Client: My target is protoporphyrinogen IX dehydrogenase [quinone] from Enterococcaceae, or possibly one domain of it: MIFLYYSTVDGQTKRIAEKIESVLKENGERVTIKEIEEKTVTDDYTFSGNDKVILLASIRYGFFPKKVYRFVEKARLANVSCESYFIGVNLIARNVEKQSVENNVYVRKFLEKITWQPTKVKIFAGALNYTKYNFFDKKMIQLIMKITNGPTDASVDTDFTDWASVKEFAESLIAE

The starting nanobody, numbered sequentially along its chain, is: EVQLVESGGGLVQAGGSLRLSCVASGIDDDLNSMAWYRQPPGNERDWVATILGELLIYADSVKGRFTVSRDNAKNTLYLQMNSLEPEDTATYYCWDFRDRIWGQGTLVTVSS

How does it sit?

Consultant: Every structure and binding outcome here is computed, and none is measured. The binder's W47, T50, L52, L55, I57 and F97 cover a hydrophobic patch formed by the target's Y61, M140, L143, I144, I147 and T148. Its CDR1 and CDR3 loops also meet the target's F63 and lysines K66, K109 and K113.

Client: The first variant combines D29->G, N32->G and L52->T. In CDR1, D29 pairs with the target's K113 and N32 hydrogen-bonds to K109; in CDR2, L52 rests against Y61 and I144. Is this neutral for binding?

Consultant: No, it's predicted to be detrimental. Both lysine contacts vanish, and T52 reaches only I144. Any of these losses could contribute.

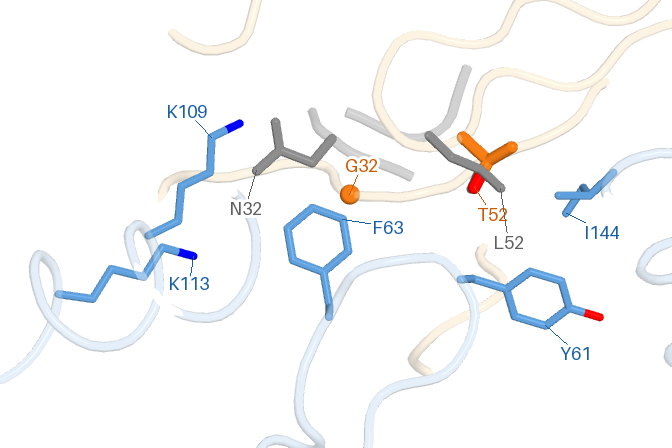
L52->T and N32->G near the target's Y61, I144 and K109, with old side chains gray, new ones orange and target residues blue. In every panel, a dashed line is a polar contact in that particular model; the text follows the consensus of the predictions, so the two can differ.

Client: Take N32->W, S33->L and I57->F. N32 bonds to the target's K109, S33 to the Y61 backbone while touching F63, and I57 contacts I144 and I147. How would you characterise the impact?

Consultant: The modelled bound state is greatly destabilised. No reliable binding position emerges, so crowding by the larger side chains is only a guess.

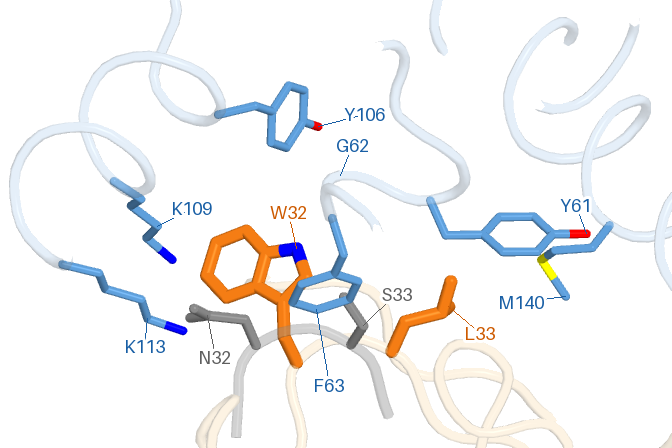
N32->W and S33->L near the target's Y61, F63 and K109.

Client: Briefly, what is the expected effect of N32->D alone, at that hydrogen bond to the target's K109?

Consultant: Essentially none is expected. D32 forms a salt bridge with K109, but the cost of stripping water from the charges may offset it.

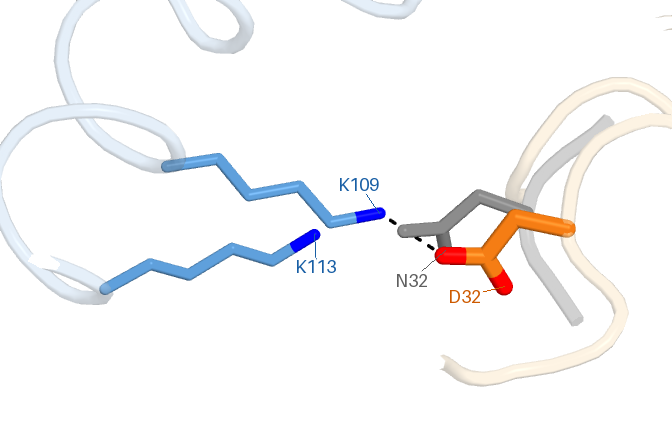
N32->D beside the target's K109 and K113.

Client: Now combine N32->D with S33->N, by the target's Y61 and F63, and D99->Y, where CDR3 pairs with K66. Is that deleterious?

Consultant: No, it is predicted to be advantageous, and this variant becomes the template for further substitutions. D32 pairs with K109, N33 keeps serine's contacts, Y99 grazes K66, and the binder's E54 gains contact with V105. Since N32->D alone is neutral, the benefit probably involves one or both of the others.

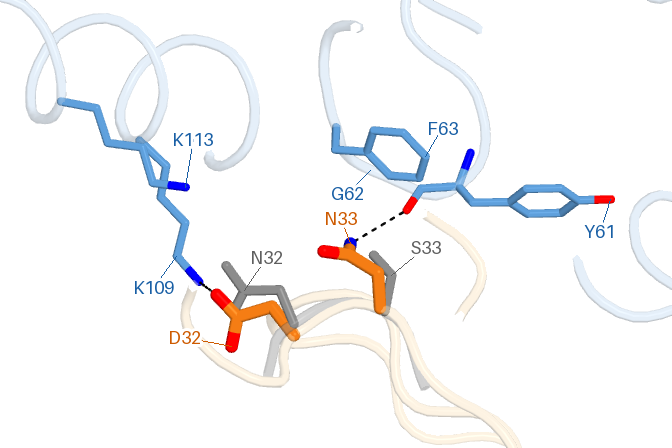
S33->N and N32->D near the target's Y61, F63 and K109.

Client: What does I57->D do? In the template, this CDR2 isoleucine lies against the target's L143, I144 and I147.

Consultant: It sharply weakens predicted binding. D57 finds a salt bridge with K146, but leaves L143 and I144, and the binder shifts. A charge probably sits badly on this hydrophobic surface.

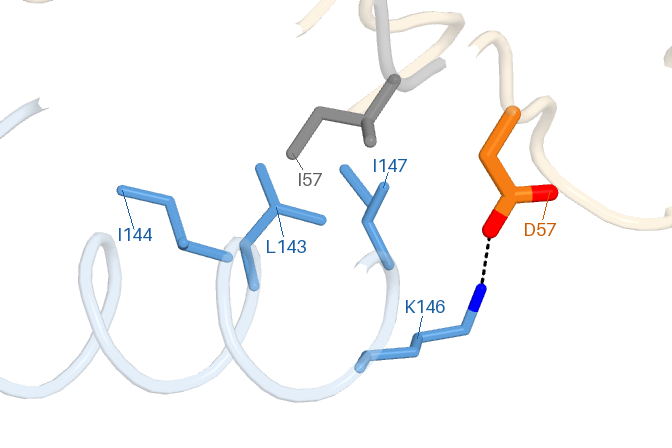
I57->D among the target's L143, I144, K146 and I147.

Client: Would it bind better or worse after L55->I, where CDR2 leans on the target's T148?

Consultant: Worse, by the prediction. I55 only brushes Y106, I147 and T148. Branching nearer the backbone may spoil the fit.

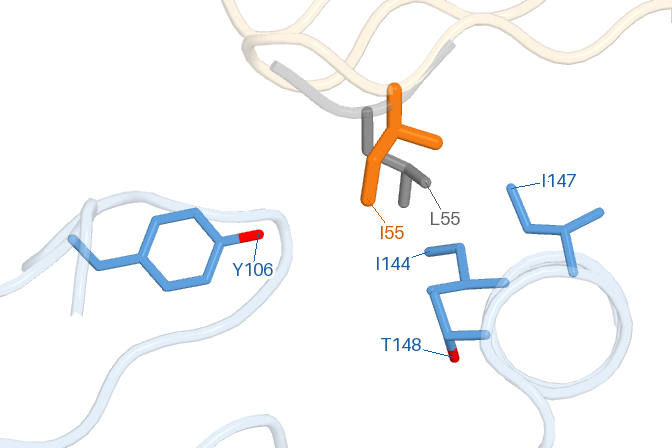
L55->I near the target's Y106, I147 and T148.

Client: Is E54->D neutral? That CDR2 glutamate touches the target's V105.

Consultant: Yes, neutral in the model. D54 still touches V105 and keeps the charge, so the extra length seems unnecessary.

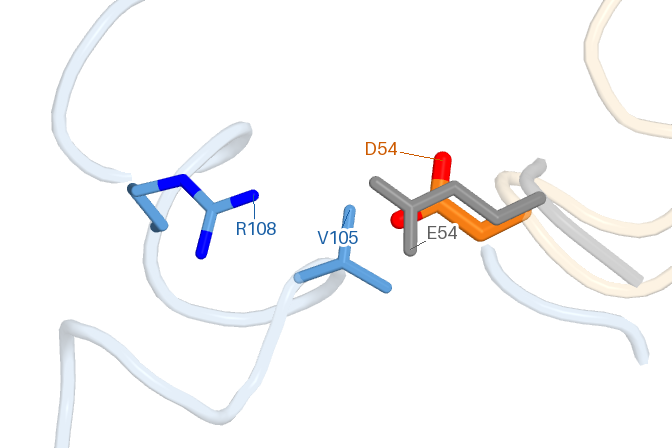
E54->D beside the target's V105 and R108.

Client: How does I57->M, against the target's L143, I144 and I147, affect the bound state?

Consultant: The computed bound state is stabilised, and M57 joins the template. It touches the same three residues, so the contacts alone don't explain the gain. Flexible methionine may settle more comfortably among them.

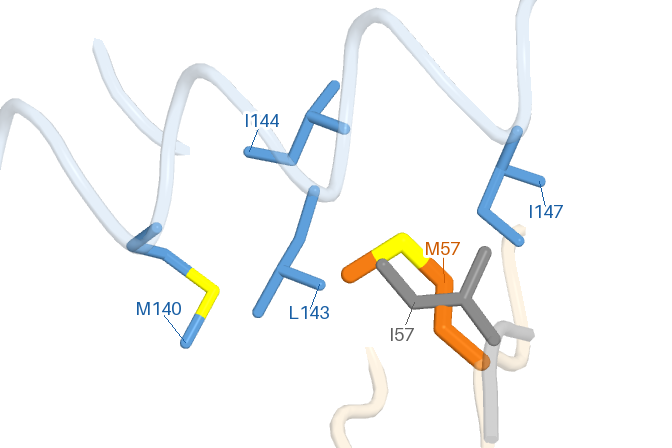
I57->M among the target's M140, L143, I144 and I147.

Client: What should I expect from L52->F, where leucine meets the target's Y61 and I144?

Consultant: It is expected to diminish binding greatly. F52 keeps both partners, but the binder's D28 and D29 lose salt bridges with K66. The ring may be too bulky to fit without disturbing the wider interface.

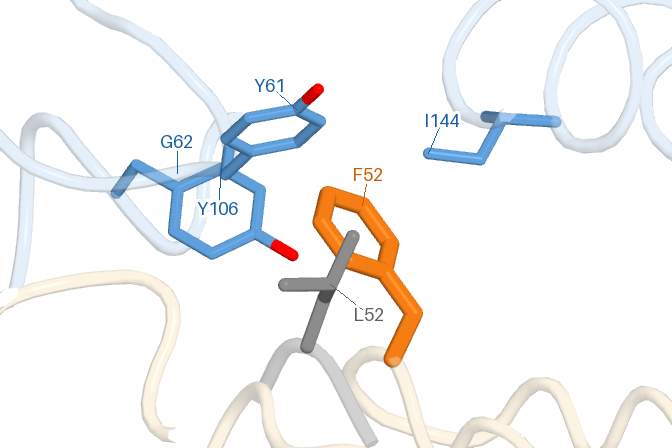
L52->F beside the target's Y61 and I144.

Client: In CDR3, R98 touches the target's F63 near the like-charged K66 and K113, Y99 contacts K66, and R100 pairs with D137 near R60. Is R98->K with Y99->G and R100->K deleterious?

Consultant: No, it is predicted to be neutral, so the template stands. K98 stays on F63, while G99 and K100 have no lasting contacts. The lost interactions may be minor, or balanced by reduced repulsion.

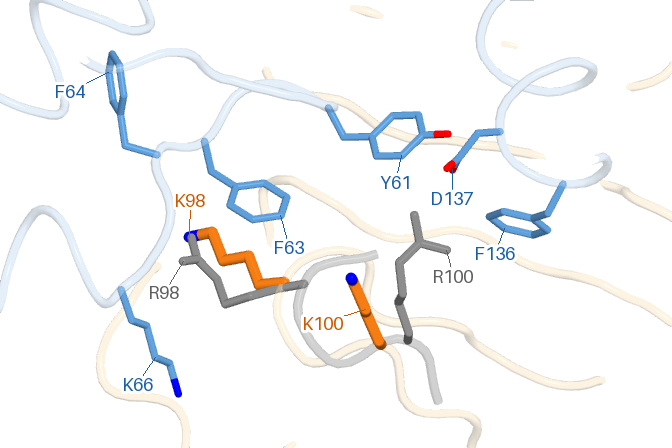
R98->K and R100->K near the target's F63, K66 and D137.

Client: What does G53->V do? This CDR2 glycine has no stable contact with the target.

Consultant: It strengthens predicted binding, and V53 enters the template. Valine nestles against the target's V105 and Y106, probably extending the hydrophobic interface, although the binder's D29 loses its pairing with K66.

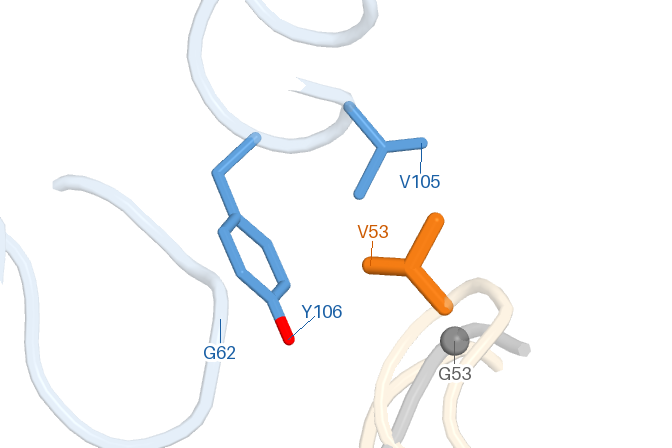
G53->V beside the target's V105 and Y106.

Client: Better or worse after D30->E, where CDR1 forms a salt bridge with the target's K109?

Consultant: Neither; the prediction is similar. E30 keeps that bridge, presumably because the flexible lysine accommodates either length.

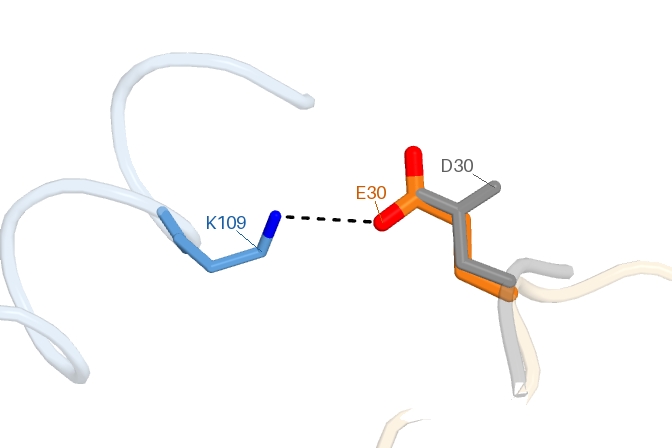
D30->E beside the target's K109.

Client: Consider D30->G, L52->A and F97->L. D30 pairs with the target's K109, L52 contacts Y61 and I144, and F97 in CDR3 touches Y61, F136 and M140. Is that neutral?

Consultant: No, the model finds it highly detrimental. G30 and A52 lose their partners, and L97 no longer reaches F136. Thinner packing and the lost salt bridge are both plausible causes.

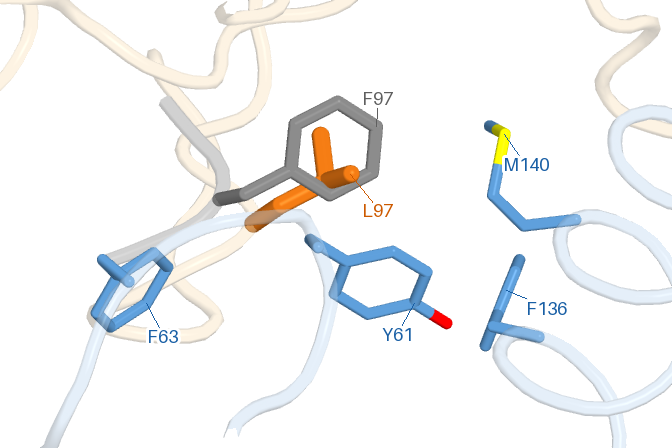
F97->L among the target's Y61, F136 and M140.

Client: How would you characterise F97->H alone, amid the target's Y61, F136 and M140?

Consultant: The predicted bound state is strongly destabilised. H97 keeps Y61 and F136 but loses M140, and the binder's N33 leaves F63. A smaller, polar ring probably suits this hydrophobic site poorly.

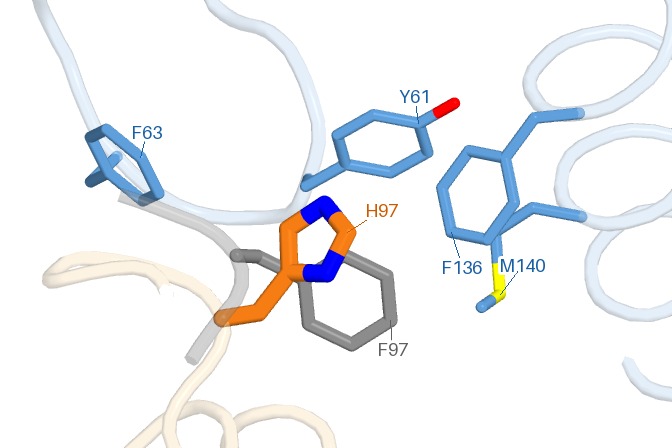
F97->H among the target's Y61, F136 and M140.

Client: And the expected effect of L52->T by itself, against the target's Y61 and I144?

Consultant: It is expected to diminish binding severely. T52 loses both and only skims Y106, despite a new salt bridge between the binder's E54 and the target's K98. Taken with L52->F, this suggests the site needs leucine's size and shape.

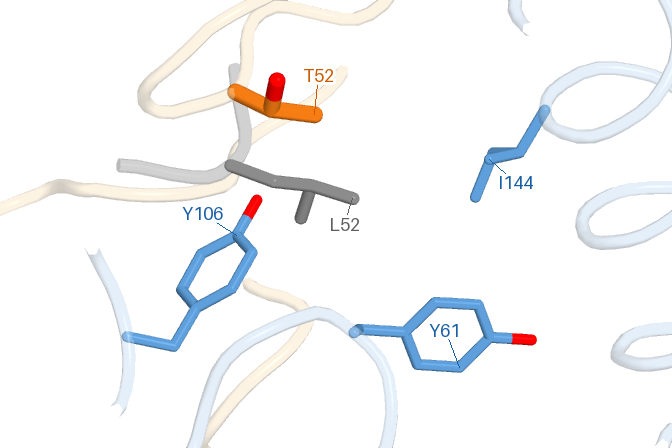
L52->T near the target's Y61, Y106 and I144.

Client: Is D29->Q with N33->H and T50->L deleterious? D29 pairs with the target's K113, N33 bonds to the Y61 backbone and touches F63, and T50 in CDR2 grazes M140.

Consultant: Yes, deleterious in the prediction. Q29 loses the salt bridge, H33 bonds to the G62 backbone instead, and L50 presses on M140. Meanwhile the binder's L52 leaves I144 and L55 leaves T148. Added bulk may displace CDR2, but no single substitution can be blamed.

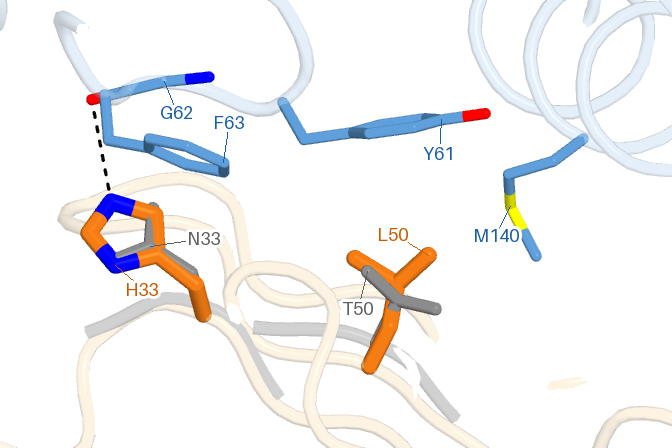
N33->H and T50->L near the target's Y61, G62, F63 and M140.

Client: Which design comes out best?

Consultant: The template carrying N32->D, S33->N, G53->V, I57->M and D99->Y. Its interface is confidently modelled, and it is predicted to bind far better than the start: EVQLVESGGGLVQAGGSLRLSCVASGIDDDLDNMAWYRQPPGNERDWVATILVELLMYADSVKGRFTVSRDNAKNTLYLQMNSLEPEDTATYYCWDFRYRIWGQGTLVTVSS

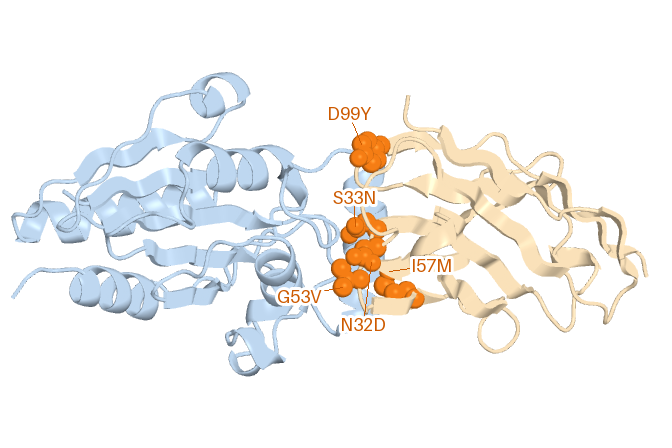
The final complex, with the target pale blue, the binder pale orange and side chains that differ from the start as orange spheres.

Client: What does this target want from a binder?

Consultant: The predictions favor closely fitted hydrophobic side chains. That means leucine at binder position 52 against the target's Y61 and I144, phenylalanine at 97 against Y61, F136 and M140, valine at 53 against V105 and Y106, leucine at 55 against T148, and methionine at 57 against I144 and I147. The binder's Y37, W47 and W95 complete that surface.

Around it, the best design sets acidic residues at 29, 30 and 32 against the target's K113 and K109, with asparagine at 33 bonding to the Y61 backbone. These polar surroundings look more forgiving: either acid serves at binder positions 30 and 54, asparagine or aspartate at 32, and 98 to 100 tolerate some change.

The predictions argue against a charge at binder position 57, a polar ring at 97, isoleucine at 55, and either shrinking or enlarging L52. In these variants, a new salt bridge does not make up for lost hydrophobic packing.